The binder, a nanobody, covers a surface of the dipteran Janus/ocnus family protein ocnus made up of an acidic helix face, neighbouring strands and loops bearing exposed phenylalanines. Every structure and binding outcome described here is computed rather than measured.

Target sequence: MVDAKLDALETVNIDEGRFKYILIKVYGKEQTDGTEPSKLIVRGFTRSGFHSDIYDEVTELLQPLGLDSECLGGGKIEHRPDLKHIRIFSYSQGFGKADHYEARKLLLTKYPDYKIEVSDSDAY

Starting nanobody: QVQLQESGGGLVQAGGSLRLSCAASGRTLRLDTMGWFRQAPGKEREFVATIRRRGGGTYYTDSVKGRFTISRDNAKNTVYLQMNSLKPDDTAVYYCAASSGLRLDLTDGESRIYWGQGTQVTVSS

In silico complex, binder last:
């Protein structure tokens, strides 16, 4: 077990509907062999007005766990569970554009039967 | 709910030095970018320097390179500006700024920017 707190962290936590999302790299405790374990997670909530609101909420949860983090960019998600469909698009000006294909890969771990579409446009 | 408090301003002769400090308090956030802006009378506020939390990357406006050094203490959520070889043109109110985002120049749709109240720096000839 590399890092129990890191391993227990949800890979994907998103709302239903249309909202801003971010891709976050979370770092665990450095191991005895000198490696620093890490995990990518996806977060997005309809309540968040800014991409930074998402990050602030997540980092407040990570702080008591002792887990460092880095936002790797953002975008938007349209999550239609009635259609088993997710669309990933757009970007964050403040954090940059996330790798939407990496986000899709992570989302498929929670929604393996969904159609997950990337709209690789630079439109906001 | 995040408050920034600057200190260390004052009156100094040209060629002198000052060290500004800015501490963040209130809601404890991971303020990934902190920095300094300044505003001279009758002029627009201008960027001075920024520093990142992770990796410690710094960026300076051209007019202060080699004279000013930005640093931070992440445990205290405090940013510093060491100002050496001060010139009368450095006279301004210096404002601390911080964000959990990567940019301090965006306010709509991306990142919240927190601002201090400012500290006066006056450089006499």
């Amino acid at each position: 077990m590399v890092d129990a707190k890191l391993d227990a962290l949800e890979t994907v936590n998103i709302d239903e509907g249309r909202f801003k999302y971010i891709l976050i790299k979370v770092y665990g405790k450095e191991q005895t062999d000198g490696t620093e374990p890490s995990k990518l997670i996806v977060r997005g909530f309809t309540r968040s007005g800014f991409h930074s609101d998402i990050y602030d909420e997540v980092t407040e949860l990570l702080q008591p766990l002792g887990l460092d983090s880095e936002c790797l960019g953002g975008g938007k998600i349209e999550h239609r569970p009635d259609l088993k469909h997710i669309r990933i698009f757009s970007y964050s000006q403040g954090f940059g554009k996330a790798d939407h294909y990496e986000a899709r890969k992570l989302l498929l771990t929670k929604y393996p039967d969904y159609k997950i579409e990337v709209s690789d446009s630079d439109a906001y | 709910q995040v408050q920034l408090q600057e200190s260390g301003g004052g009156l100094v002769q040209a060629g002198g030095s000052l060290r500004l400090s800015c501490a963040a308090s209130g809601r404890t956030l991971r303020l990934d970018t902190m920095g300094w802006f300044r505003q001279a009378p009758g002029k627009e506020r201008e960027f001075v320097a920024t520093i990142r939390r992770r990796g410690g990357g710094t960026y300076y406006t051209d007019s202060v390179k080699g004279r000013f050094t930005i640093s931070r203490d992440n445990a205290k959520n405090t940013v510093y500006l060491q100002m050496n070889s001060l010139k009368p043109d450095d006279t301004a109110v210096y404002y601390c700024a911080a964000s959990s985002g990567l940019r301090l120049d965006l306010t709509d749709g991306e990142s919240r920017i927190y601002w201090g109240q400012g500290t006066q720096v006056t450089v006499s000839s």

Initially, CDR1 pairs R27 with target E60, rests L29 on target D56 and E60, and extends R30 to target T59 and L67–S69. In CDR2, R53 and R54 both pair with target D68, and R54 also with target E36. CDR3 places S100 at target D56, L102 at target G94 and F95, L106 and E110 at target Q93, and R112 at target F50, S52 and D53. This design is the first reference, and each mutant is built on the current one.

In the prediction, G101→K appears to compromise binding severely. G101 of CDR3 only grazes target G94 and F95, and with lysine there the nanobody cannot be placed reliably. The site probably lacks room for a long side chain.

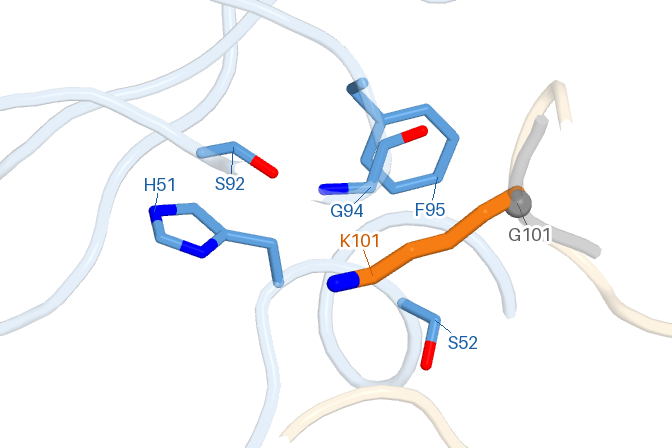
G101→K laid onto the earlier design's pose, with the old residue gray, the new one orange and target H51, S52, S92, G94 and F95 blue. Only one of the repeated predictions is pictured each time, with dashes for its possible hydrogen bonds; the description keeps to bonds found in a majority of the models.

Judged against the reference, the D32→Q + L106→S mutant's predicted hold is firmer, and both mutations are carried forward. D32 hardly reaches target Y55, whereas the longer, neutral Q32 lies against target Y55 and C71 and hydrogen-bonds to the C71 backbone. S106 gives up contact with target Q93, and binder R30 switches its salt bridge from target D68 to D56. Removing a negative charge near an acidic surface plausibly helps, though neither mutation is tested alone.

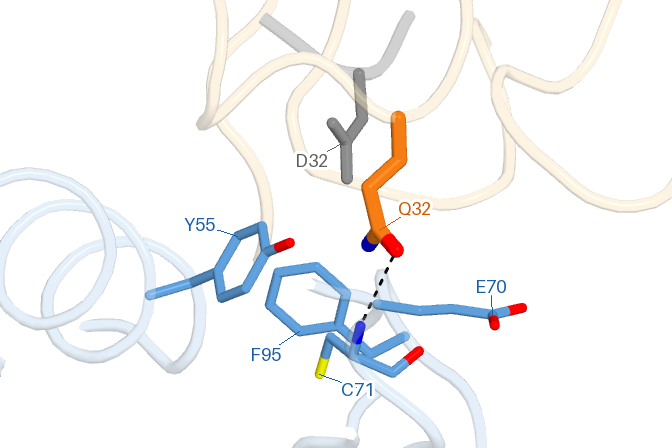
D32→Q with target Y55, E70, C71 and F95.

According to the prediction, the E110→T + R112→G mutant binds far worse than the reference. In the updated reference, E110 pairs with target K20 and hydrogen-bonds to target H51 and S52, while R112 only brushes S52. The mutant has no dependable binding mode, which could reflect lost bonds or a CDR3 loosened by glycine.

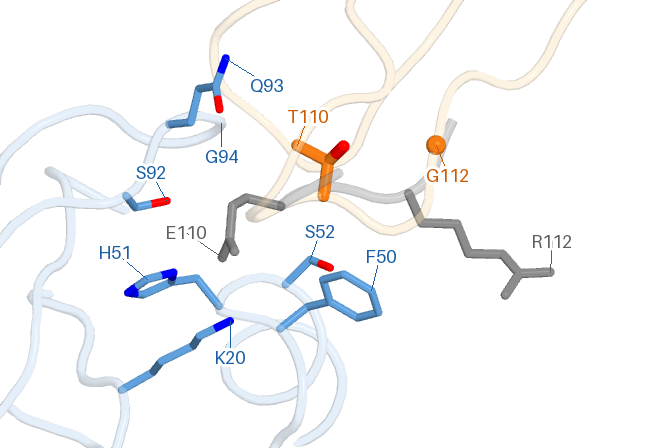
E110→T + R112→G with target K20, F50, H51, S52 and Q93.

The L29→F + Q32→N mutant looks like a much worse binder in the model. L29 normally touches target Q63 and Q32 reaches the target C71 backbone, but no convincing complex forms after the change. Asparagine may be too short, or phenylalanine too bulky.

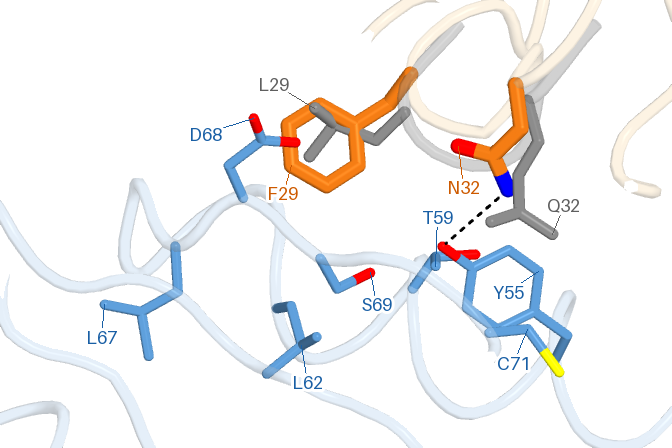
L29→F + Q32→N with target Y55, T59, L62, L67 and C71.

As computed, S100→D appears to weaken binding. Both residues sit against target F95, while binder R30 gains contact with target Y55 and loses a salt bridge to target E60. An added carboxylate near target D56 is a likely cost.

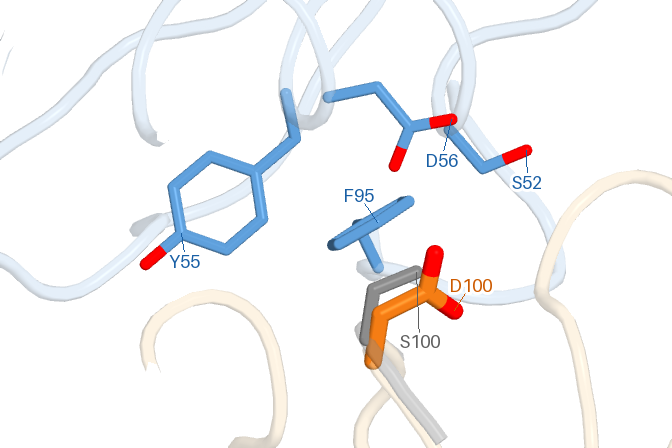
S100→D with target S52, Y55, D56 and F95.

Against the reference, the R30→S + S100→L mutant's modelled hold is far looser. Serine cannot reproduce the salt bridges from R30 to target D56 and E60, and leucine may crowd target F95. The mutant's placement is too uncertain to separate these explanations.

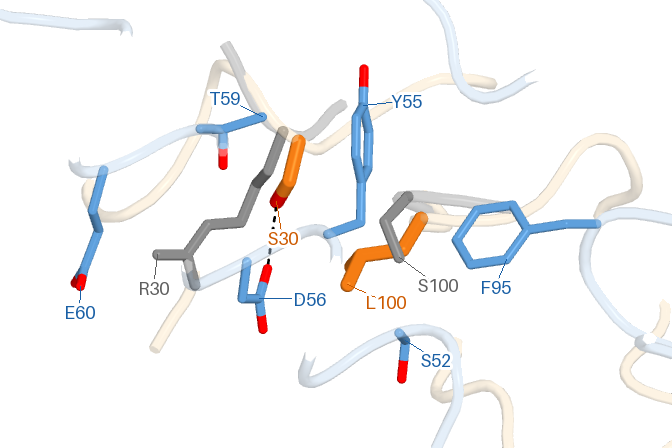
R30→S + S100→L with target Y55, D56, T59, E60 and F95.

The L102→W mutant is predicted to bind far worse than the reference. L102 leans on target F95 and shares a backbone hydrogen bond with target G94. Tryptophan leaves no trustworthy pose, suggesting that its large ring does not fit this close approach.

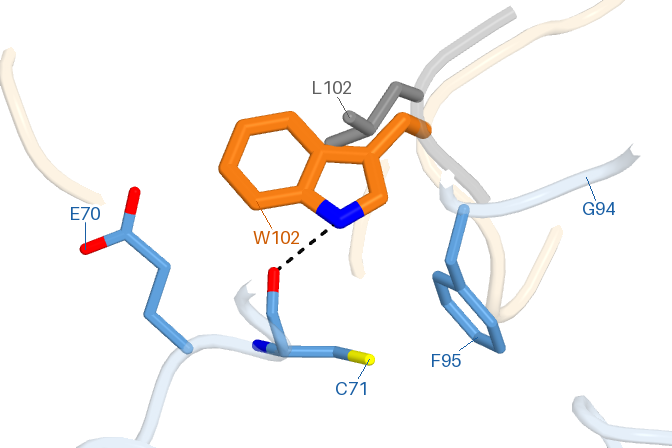
L102→W with target E70, C71, G94 and F95.

The G109→Y mutant looks like a better binder in the prediction and becomes the reference. Glycine and tyrosine alike only skim target F50, so the contacts do not explain the gain.

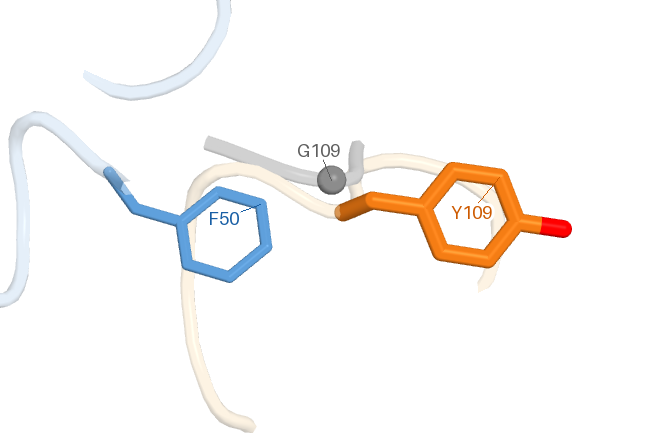
G109→Y with target F50.

In the model, R30→N + S111→M appears to boost binding, and both mutations are kept. N30 trades salt bridges with target D56 and E60 for a hydrogen bond to D56 and contact with target Y55 and T59. Where S111 scarcely meets the target, M111 settles onto its S52, G94 and F95. The added packing may outweigh the losses, which include salt bridges from binder R112 to target D53 and D56.

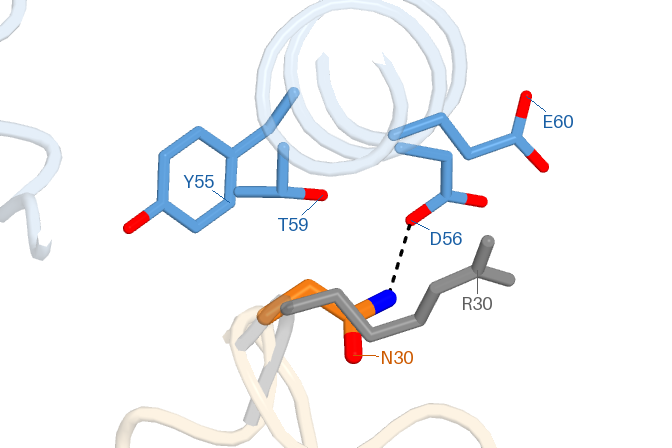
R30→N with target Y55, D56, T59 and E60.

Judged against this reference, the N30→K + E110→T mutant's computed hold is firmer, and it takes over as the reference. K30 stays against target Y55 and T59 and forms a salt bridge with target D56. T110 keeps contact with target F50 but sheds the glutamate's bonds to target K20, H51, S52 and S92. That network seems dispensable here, which casts suspicion on R112→G in the earlier pairing with E110→T.

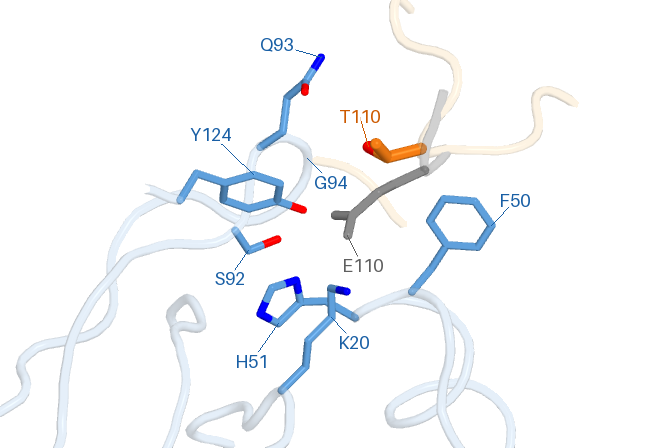
E110→T with target K20, F50, H51, S92 and Q93.

According to the prediction, the Y109→P + M111→A mutant binds far worse. In the reference, Y109 now rests on target F50, and M111 covers target S52, G94 and F95. The mutant finds no reliable position, perhaps because it loses this nonpolar surface or because proline distorts CDR3.

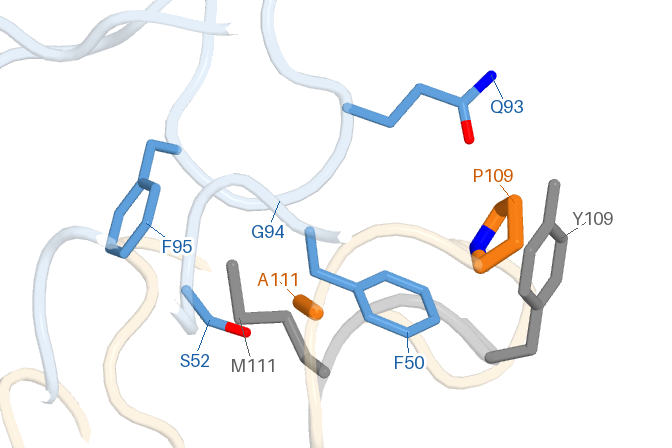
Y109→P + M111→A with target F50, S52, Q93, G94 and F95.

The L29→E + G101→I mutant looks like a far poorer binder when modelled. It replaces the leucine touching target Q63 and the glycine beside target G94 and F95, and its docking is unresolved. Glutamate may be repelled by the acidic helix, and isoleucine may lack room, as proposed for lysine at binder position 101.

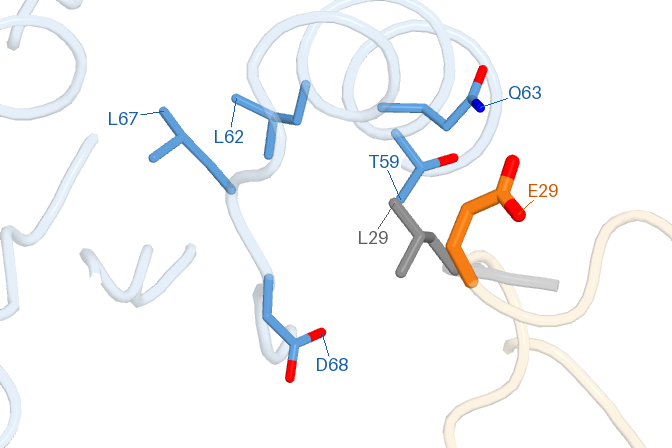
L29→E with target T59, L62, Q63, L67 and D68.

As predicted by the computation, L29→F + K30→R appears to impair binding greatly. No credible complex remains to show what becomes of the L29 contact with target Q63 or the K30 bridge to target D56. Earlier references tolerate R30, whereas both F29 mutants fare badly, making phenylalanine the likelier cause.

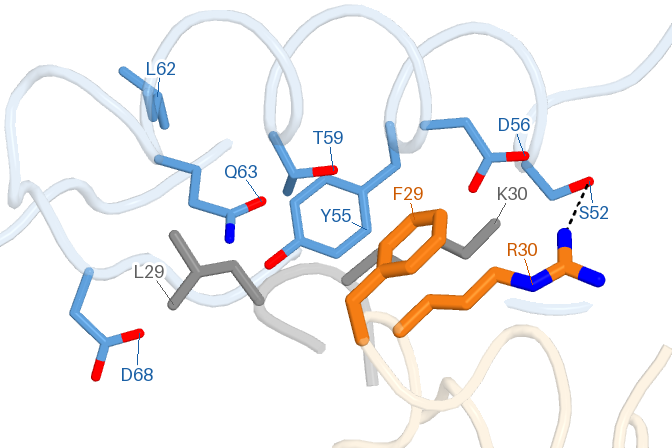
L29→F + K30→R with target Y55, D56, T59, L62 and Q63.

Relative to the reference, the K30→N + L102→F mutant's expected hold is much looser. N30 reduces the salt bridge with target D56 to a hydrogen bond. F102 still meets target F95 but loses the backbone bond to target G94, while binder Q32 and S100 lose their packing against target C71 and F95, respectively. An aromatic ring may displace CDR3, although either mutation could contribute.

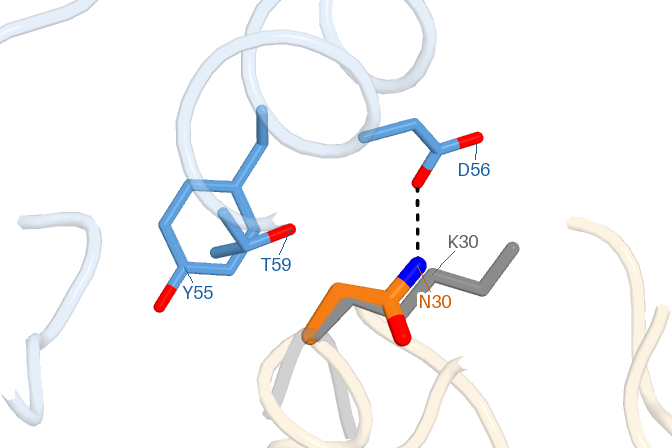
K30→N with target Y55, D56 and T59.

The G101→R + T110→N mutant is computed to bind far worse than the reference. It alters the glycine next to target G94 and F95 and the threonine on target F50, and cannot be docked with confidence. Crowding at binder position 101 again fits, though N110 may share the blame.

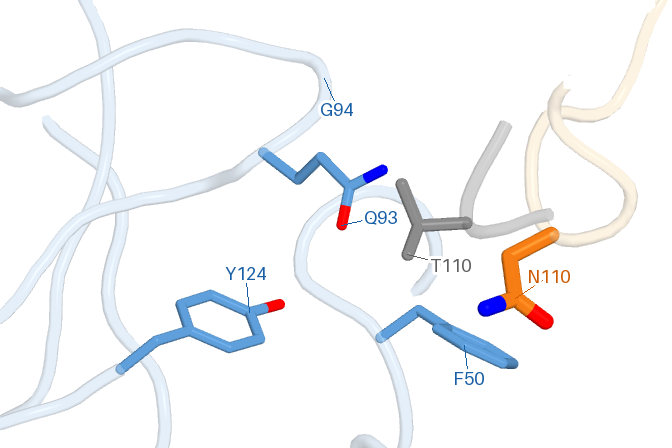
T110→N laid onto the earlier design's pose, with target F50, Q93, G94 and Y124.

The L29→Y + D108→T mutant looks like a much worse binder in the prediction. Y29 retains contact with target Q63 and adds target T59 and E60, hydrogen-bonding to the latter. However, T108 loses the aspartate's hydrogen bond to target Q93, and binder K30 comes off target Y55. The tyrosine's extra contacts apparently do not offset these losses.

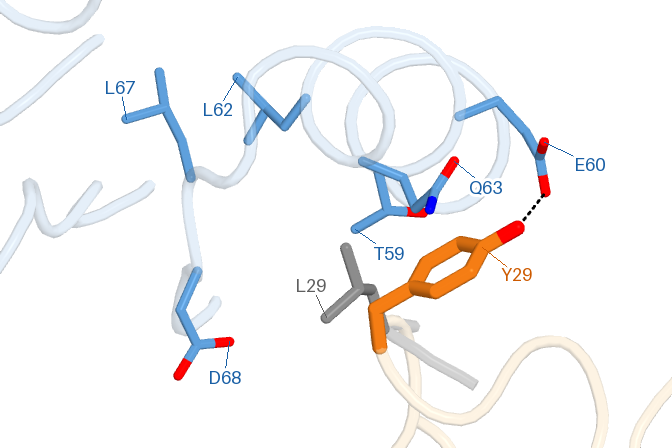
L29→Y with target T59, E60, L62 and Q63.

In the model, K30→F + Y109→L appears to compromise binding heavily. F30 still lies on target Y55 and T59 but cannot pair with target D56, and L109 does not maintain contact with target F50. Binder R27 also loses its salt bridge to target E60, so both CDR1 and CDR3 may be weakened.

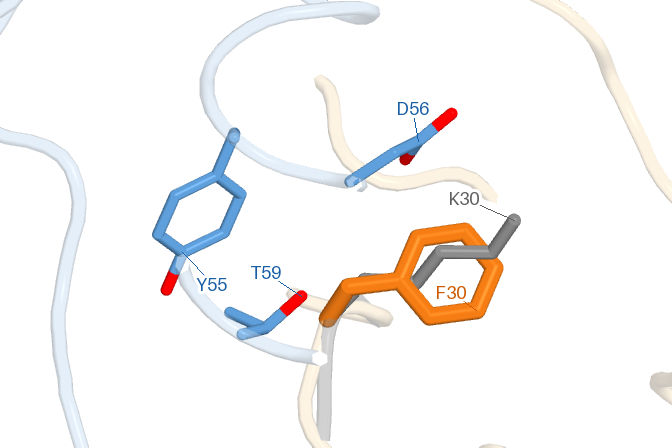
K30→F with target Y55, D56 and T59.

Judged against the reference, the K30→S mutant's predicted hold is far looser. Serine keeps contact with target Y55 and T59 but loses the bridge to target D56, and binder D108 disengages from target Q93. This single mutation shows that the lysine matters here, probably through its link to D56, which arginine and asparagine can also supply.

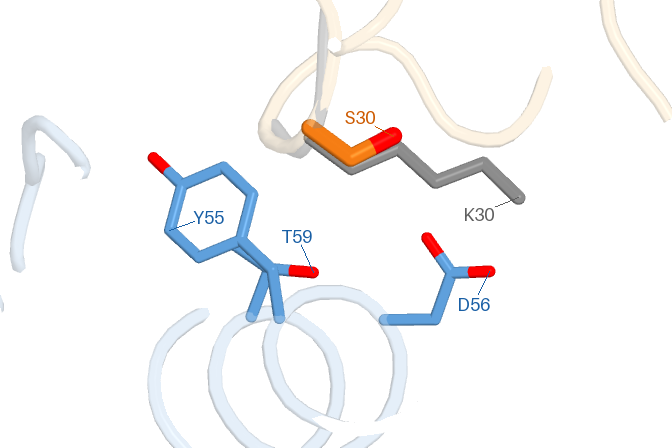
K30→S with target Y55, D56 and T59.

The best design overall carries R30→K + D32→Q + L106→S + G109→Y + E110→T + S111→M. It is predicted to bind far better than the starting nanobody, with a confidently modelled interface.

Final sequence: QVQLQESGGGLVQAGGSLRLSCAASGRTLKLQTMGWFRQAPGKEREFVATIRRRGGGTYYTDSVKGRFTISRDNAKNTVYLQMNSLKPDDTAVYYCAASSGLRLDSTDYTMRIYWGQGTQVTVSS

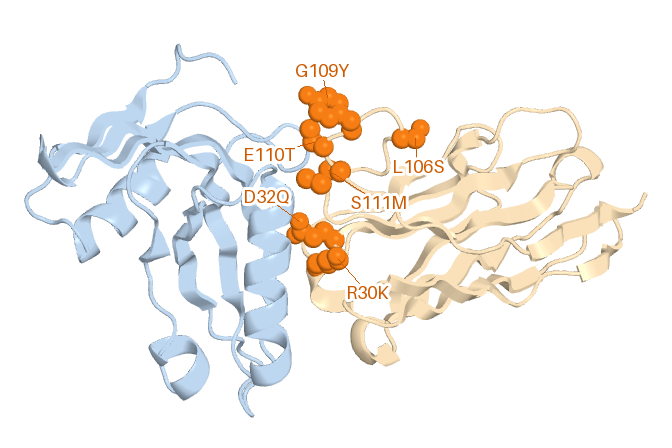
The final complex, with the target pale blue, the binder pale orange and side chains that differ from the start as orange spheres.

The predictions favor a binder that meets the acidic helix and strands with positive charge: K30 at target D56, R27 at target E60, and R53 and R54 around target D68 and E36, although these three arginines are never varied. Nearby, they favor leucine at binder position 29 against target Q63, and a neutral glutamine at 32 that reaches the target C71 backbone.

Over the target's loops, they favor closely fitted packing from CDR3: L102 and M111 on target G94 and F95, a small neutral S100 beside F95, and Y109 and T110 on target F50, with D108 hydrogen-bonded to target Q93. Single mutations argue against a long side chain at binder position 101, tryptophan at 102, aspartate at 100 and serine at 30. Paired mutations argue less directly against aromatic residues at 29, phenylalanine at 102, alanine at 111 and glycine at 112.